The target is the co-chaperone DjlA N-terminal domain-containing protein from Pseudomonadota.

Target sequence: MLAWLKTNAAKARDTLTTEVAKFKNQKFMDATTAGCAIVAAADDDISAVEKSKMVGFITNSPELKVFDLKDVINSFNDHCTKFEFDLQIGRAEALKVVGKLKGNDGAARLLVRVVCSVGASDGNFDDKEKAACRLICLELGLNPADFEL

Starting binder sequence: SEEADDRALIRALKRLFRRFGVPGGDRKAEEAYAEPPYISDEEVFRRVARLAGIPYEVALMMAARELRELR

All structures and binding changes described here are computed predictions, not laboratory measurements.

## Round 1

What does L60->S do in the binder's fourth helix, where the leucine rests against the target's W4, L5, N8 and A9?

The edit is predicted to be strongly deleterious, so the starting design remains the parent sequence. The variant has no reliable placement on the target. Serine is probably too small and polar to cover this helical surface as leucine does.

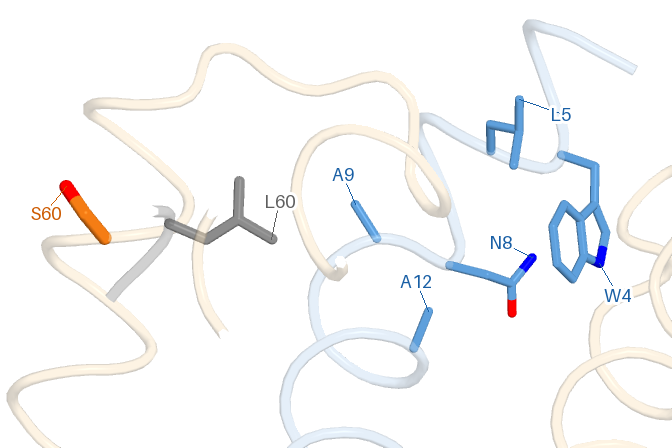
L60->S, with the old side chain in gray, the new one in orange and target residues W4, L5, N8, A9 and A12 in blue. Here and below, any dashes link polar atoms that lie close in one sampled model; the discussion ignores those that don't recur across predictions.

## Round 2

The binder's L9 touches target M1, its A49 grazes target E148, and its L67 meets target L2. How does L9->F + A49->I + L67->I fare?

The combination is a predicted loss and is dropped. All three positions stay hydrophobic, yet the binding geometry becomes uncertain. Shape may matter as well as greasiness, though no single edit can be blamed.

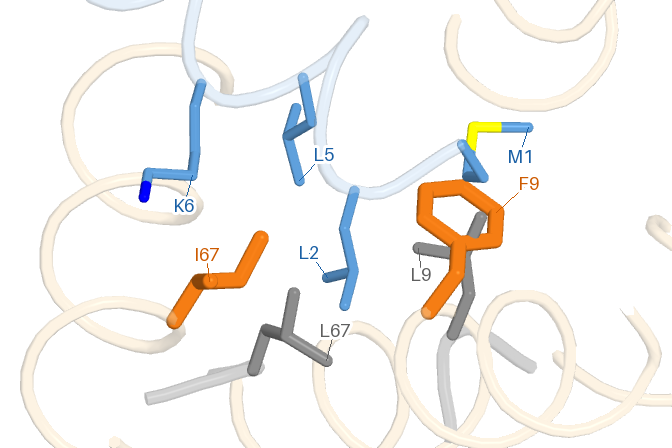
L9->F and L67->I beside target M1, L2, L5 and K6.

## Round 3

What follows from E35->Y + F45->R + R50->Y, given that binder E35 brushes target M1, binder F45 nestles among target M1, W4 and L5, and binder R50 lies against target E148?

These edits are expected to hurt badly and are not kept. No dependable complex emerges. A charge in the hydrophobic cluster is one plausible cause, and the loss of a positive side chain near target E148 is another.

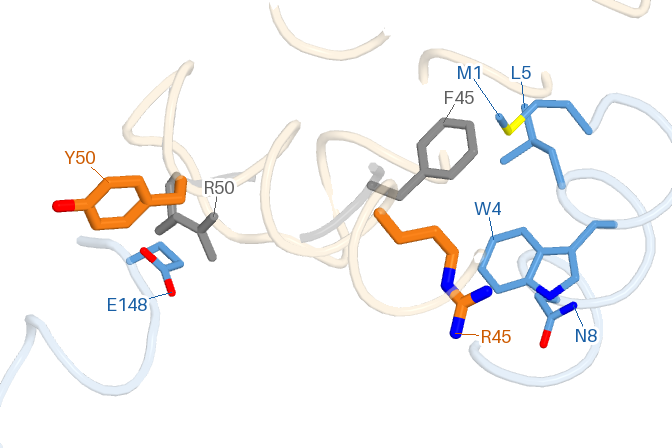
F45->R and R50->Y, overlaid on the parent's pose, near target M1, W4, L5 and E148.

## Round 4

What about F45->R alone, replacing the third-helix ring that contacts the target's M1, W4 and L5?

A large loss is predicted, and the parent sequence stands. This edit is enough to leave the binder without a convincing position, probably because a flexible, charged arginine cannot replace a flat ring among nonpolar neighbors.

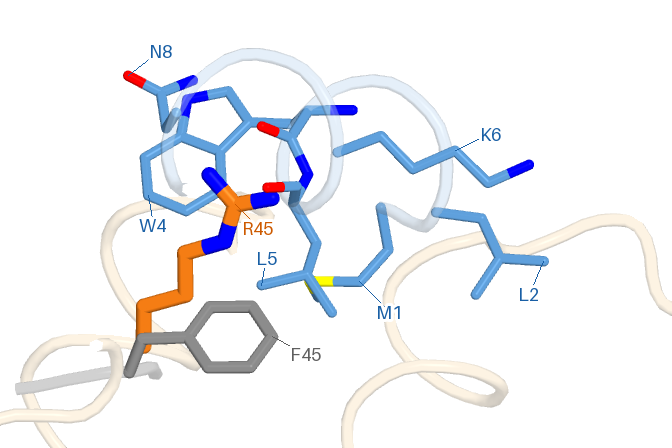
F45->R, laid onto the parent's pose, among target residues including M1, W4 and L5.

## Round 5

Binder F20 leans on the target's F125 and K130, binder E42 on target W4, and binder R50 on target E148. What is the effect of F20->Q + E42->L + R50->Y?

The trio is predicted to be very harmful and is set aside. The modelled complex is too uncertain to supply new contacts, and with three separate sites altered at once, the cause stays open.

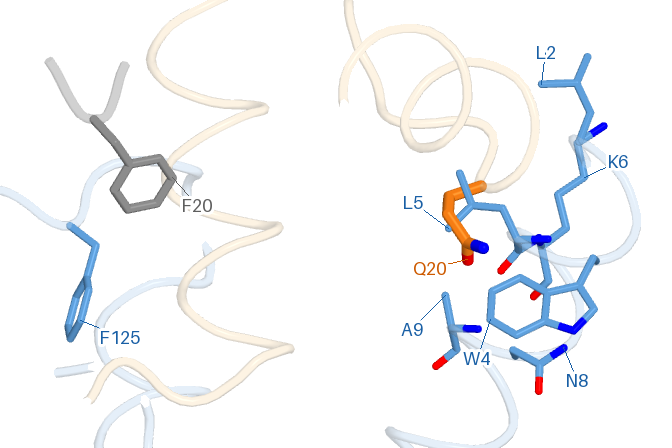
F20->Q, overlaid on the parent's pose, with target residues including W4, L5 and F125.

## Round 6

In the binder's fourth helix, L60 covers target W4, L5, N8 and A9, while M62 reaches target G123. Does L60->T + M62->L help or hurt?

It is expected to hurt, leaving the parent sequence unchanged. No trustworthy pose results. Threonine's short, polar branch may cover the target helix poorly, but the edit at binder position 62 could also contribute.

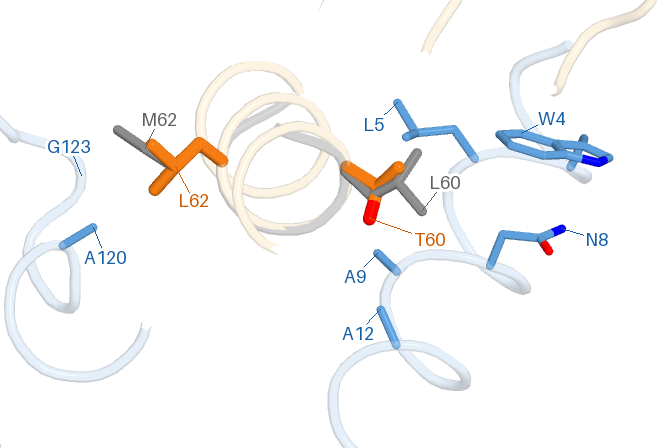
L60->T and M62->L with target W4, L5, N8, A9, A120 and G123.

## Round 7

How does the binder respond to F20->R in its first helix, where the phenylalanine meets the target's F125 and K130?

This edit is predicted to be deleterious and is discarded. The arrangement of the two proteins becomes unclear. One possible reason is that arginine brings a positive charge close to that of target K130.

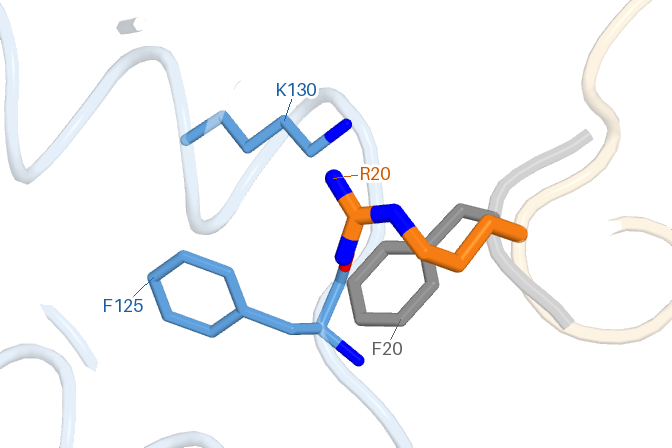
F20->R, placed on the parent's pose, beside target F125 and K130.

## Round 8

The binder's terminal R71 sits near another positive residue, the target's K6. What does R71->F change?

The edit is predicted to be neutral and is not carried forward. Phenylalanine finds no lasting contact with the target. Removing the like charge seems to achieve little in itself, perhaps because a chain end can simply move away.

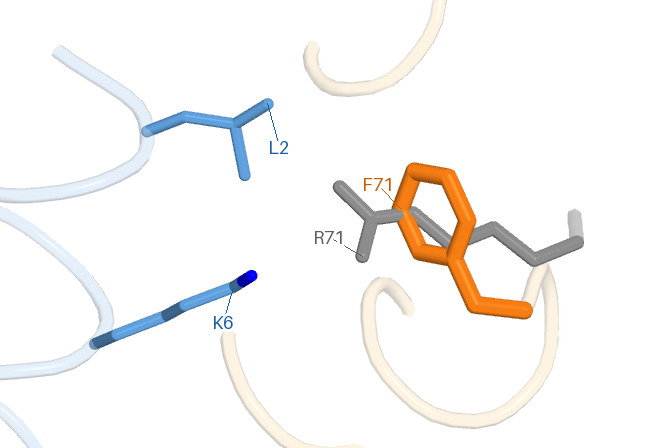
R71->F with target L2 and K6.

## Round 9

What comes of F20->H + I54->V + L60->E, when binder F20 contacts target F125 and K130, binder I54 also meets F125, and binder L60 lies on target W4, L5, N8 and A9?

The result is a large predicted loss, so none of the edits stays. The binder cannot be placed with confidence. Burying glutamate against the target helix could be costly, although this round cannot separate the three effects.

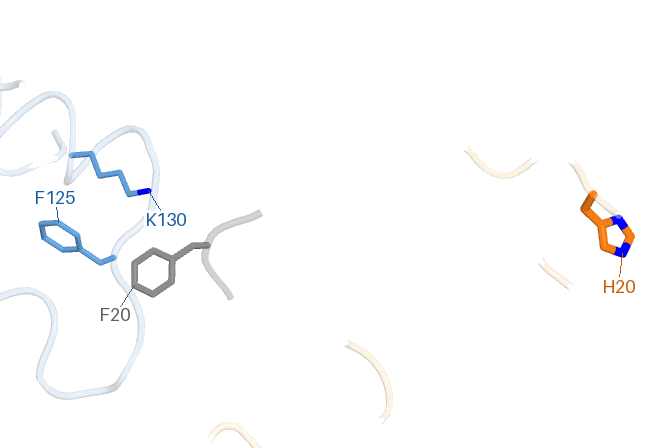
F20->H, superimposed on the parent's pose, near target F125 and K130.

## Round 10

Binder loop residue I54 touches target F125, and binder R71 lies close to target K6. How does I54->V + R71->Q compare with the parent sequence?

The pair is predicted to be beneficial and joins the parent sequence. Binder V54 keeps the contact with target F125, while the uncharged Q71 skims target K6. Elsewhere, binder R19 gains contact with target N124 and a backbone-to-backbone hydrogen bond with target F125, and binder F20 reaches target A120. The smaller valine may let the first helix settle closer, but neither edit is tested alone.

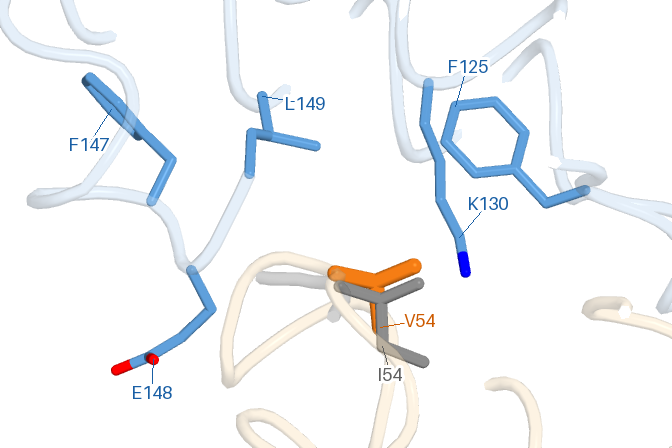
I54->V with target F125, K130, F147, E148 and L149.

## Round 11

What happens with F45->V, which puts a small, branched hydrophobic residue where the binder's ring meets target M1, W4 and L5?

It is predicted to be severely harmful, and the binder keeps F45. No clear binding mode remains. Since valine and arginine both fare poorly, this site probably needs the ring's size and flat face as well as its nonpolar character.

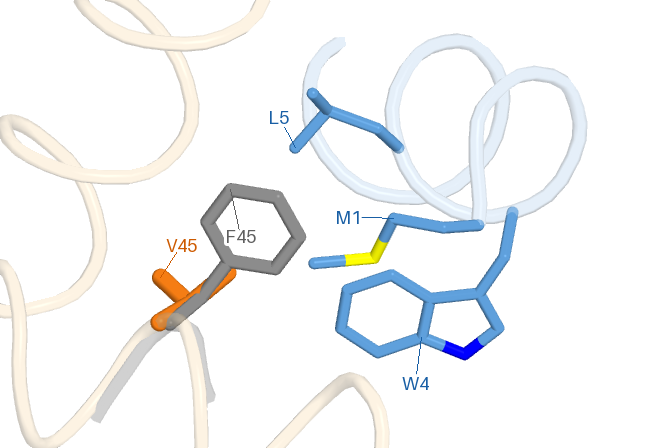
F45->V beside target M1, W4 and L5.

## Round 12

Binder R19 lies along target G123 and N124 and bonds to the backbone of target F125. Binder E42 touches target W4, and the backbone of binder A52 hydrogen-bonds to target K130. What does R19->L + E42->W + A52->D do?

A steep loss is predicted, and the set is rejected. There is no reliable structure to explain it. Backbone hydrogen bonds can survive a side-chain swap, but new bulk or charge may disturb the geometry they need.

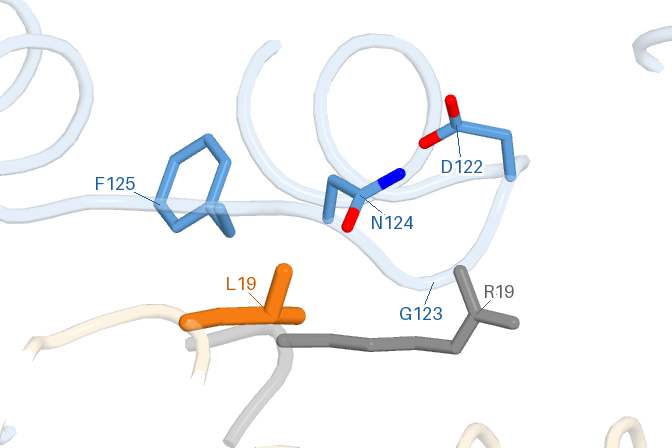
R19->L, laid onto the parent's pose, by target D122, G123, N124 and F125.

## Round 13

How does L60->M + A63->S play out, with binder L60 currently against target W4, N8 and A9, and binder A63 against target L5?

The pair is expected to hurt greatly and goes no further. The pose is unresolved. Methionine is more flexible than leucine and serine more polar than alanine, and either difference might spoil a close fit between helices.

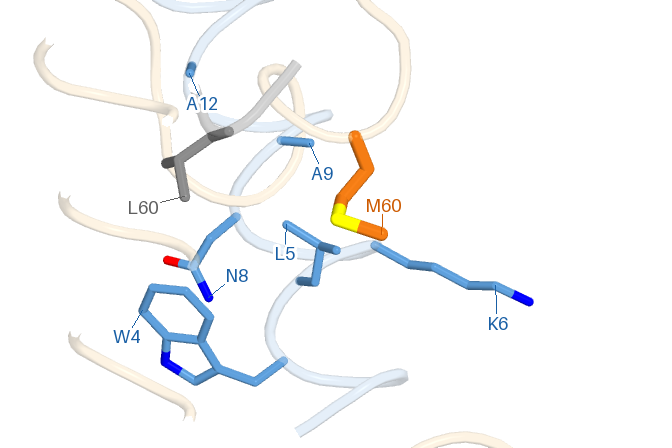
L60->M, overlaid on the parent's pose, facing target W4, L5, N8 and A9.

## Round 14

The binder's loop residue G53 makes only glancing contact with the target's K130, E148 and L149. What is the effect of G53->E?

It is predicted to be harmless but brings no gain, so glycine stays. Glutamate brushes the same target residues just as lightly, which suggests that its side chain points mostly into solvent.

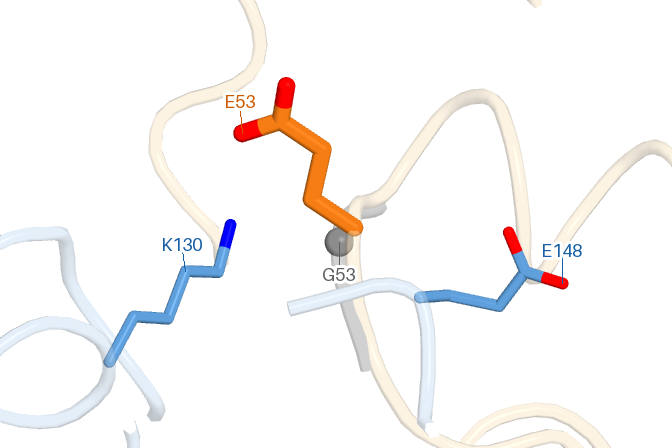
G53->E near target K130 and E148.

## Round 15

What results from R19->K + G53->S + A63->Q, where binder R19 follows the target loop from G123 to F125, binder G53 grazes target K130, E148 and L149, and binder A63 abuts target L5?

The prediction is strongly deleterious, and the parent sequence is retained. With no credible pose, the cause is uncertain. Glutamine may be too large for the space beside target L5, though the other edits may share the blame.

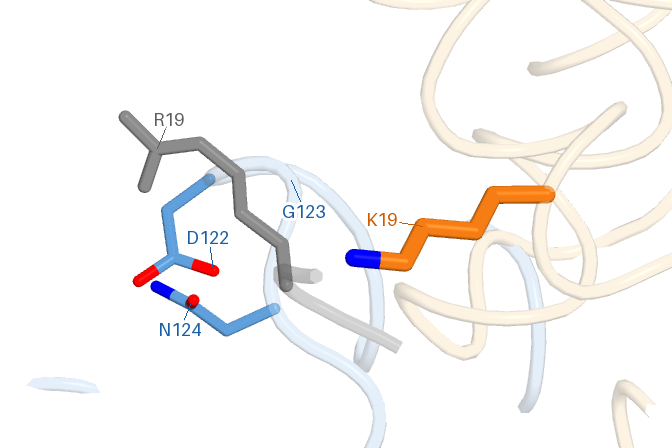
R19->K, set on the parent's pose, near target D122, G123 and N124.

## Round 16

Y33, in the binder's second helix, rests on the target's M1. How does Y33->M fare?

This edit is expected to help and is carried forward. Binder M33 still contacts target M1, while binder R19 loses its backbone bond to target F125 and binder F20 loses target A120. The contacts alone do not explain the gain, though a flexible methionine may mold around target M1 better than a rigid ring.

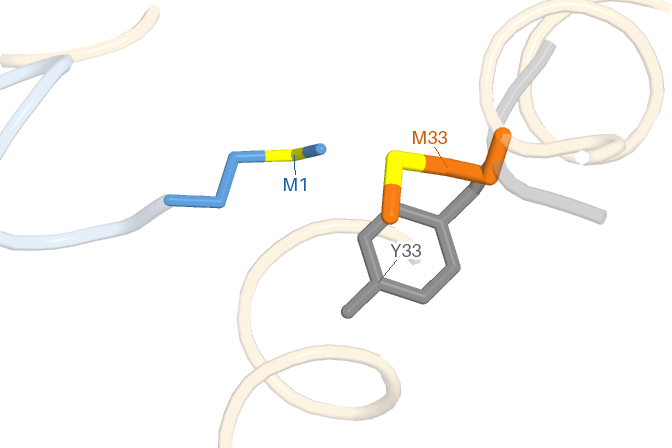
Y33->M next to target M1.

## Round 17

Binder L9 now touches target M1 and L2, binder R19 meets target G123, and binder E42 lies against target W4. What follows from L9->Y + R19->Q + E42->W?

Together they give a large predicted loss and are left behind. The binder has no well-defined placement. Two bulky aromatic residues might crowd the target's N-terminus, but their effects cannot be separated from that of R19->Q.

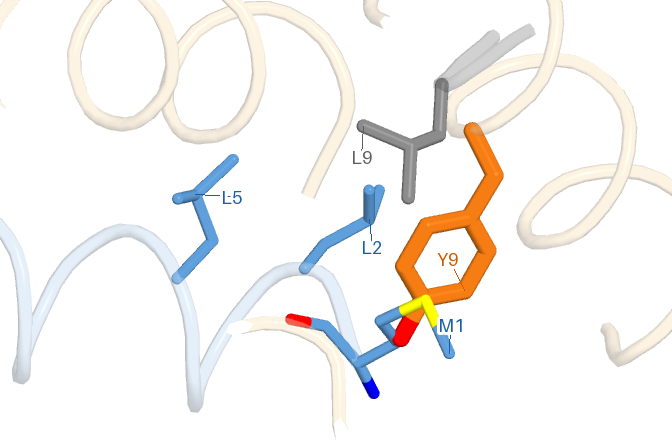
L9->Y, superimposed on the parent's pose, with target M1, L2 and L5.

## Round 18

What does F20->Q do by itself, now that the binder's phenylalanine lies along target G123, N124 and F125?

It gives a large predicted gain and enters the parent sequence. Binder Q20 hydrogen-bonds to the backbone of target F125. Binder M62 shifts from target A120 to G123, while binder L9 loses target L2 and binder R19 loses target G123. The amide probably suits this loop because it can satisfy an exposed backbone group, which a phenyl ring cannot. The same edit was part of the large loss in round 5, so its companions there, or the different parent sequence, likely made the difference.

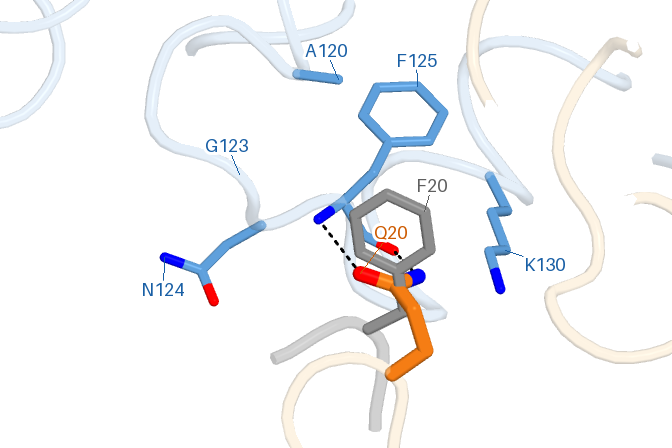
F20->Q with target A120, G123, N124, F125 and K130.

## Round 19

Binder A8 scarcely reaches target L2, binder P36 has no consistent target contact, and binder L67 touches target L2 and K6. What comes of A8->L + P36->A + L67->V?

The set is predicted to be helpful and is kept. Binder L8 still only grazes target L2, binder A36 now meets target M1, and binder V67 holds target L2 but leaves K6. Binder Q71 hydrogen-bonds to that lysine, binder L9 regains target L2, and binder M62 loses target G123. A snugger fit around the target's N-terminus is a plausible reason, with the credit belonging to the whole set.

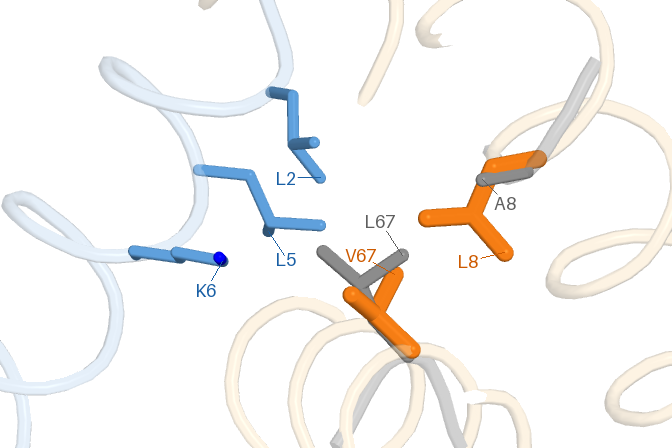
L67->V and A8->L near target L2, L5 and K6.

## What this target wants

The best design overall carries A8->L + F20->Q + Y33->M + P36->A + I54->V + L67->V + R71->Q. It shows a large predicted gain over the start, and its interface is modelled with confidence.

Final binder sequence: SEEADDRLLIRALKRLFRRQGVPGGDRKAEEAMAEAPYISDEEVFRRVARLAGVPYEVALMMAAREVRELQ

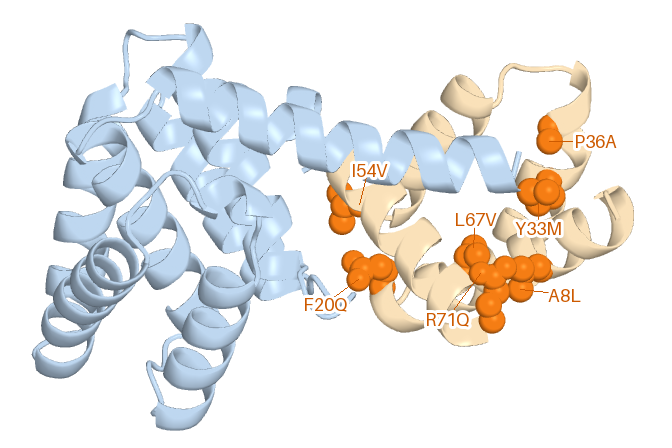
The whole final complex, with the target in pale blue, the binder in pale orange and side chains that differ from the start as orange spheres.

The predictions favor a closely fitted hydrophobic surface around the target's M1, L2, W4 and L5. At its center are the binder's aromatic F45 and aliphatic L60, supported by L9, M33 and the compact A36, A63 and V67. Arginine or valine at binder position 45, and serine at 60, are each expected to hurt badly. Every combination that alters binder L9, R19, E42, R50, L60 or A63 is also a predicted loss, though the blame there is unresolved.

At the target loop around F125, the predictions favor a neutral hydrogen-bonding side chain at binder position 20, with glutamine well ahead of phenylalanine and arginine best avoided. A small hydrophobic residue at binder position 54 packs alongside. The best design also has an uncharged, polar Q71 beside target K6, and retains a salt bridge from binder E57 to target R113 that no round tests. Overall, the favored binder offers well-shaped nonpolar side chains to the target's N-terminus, keeps new charges out of that cluster, and gives the loop backbone a polar partner.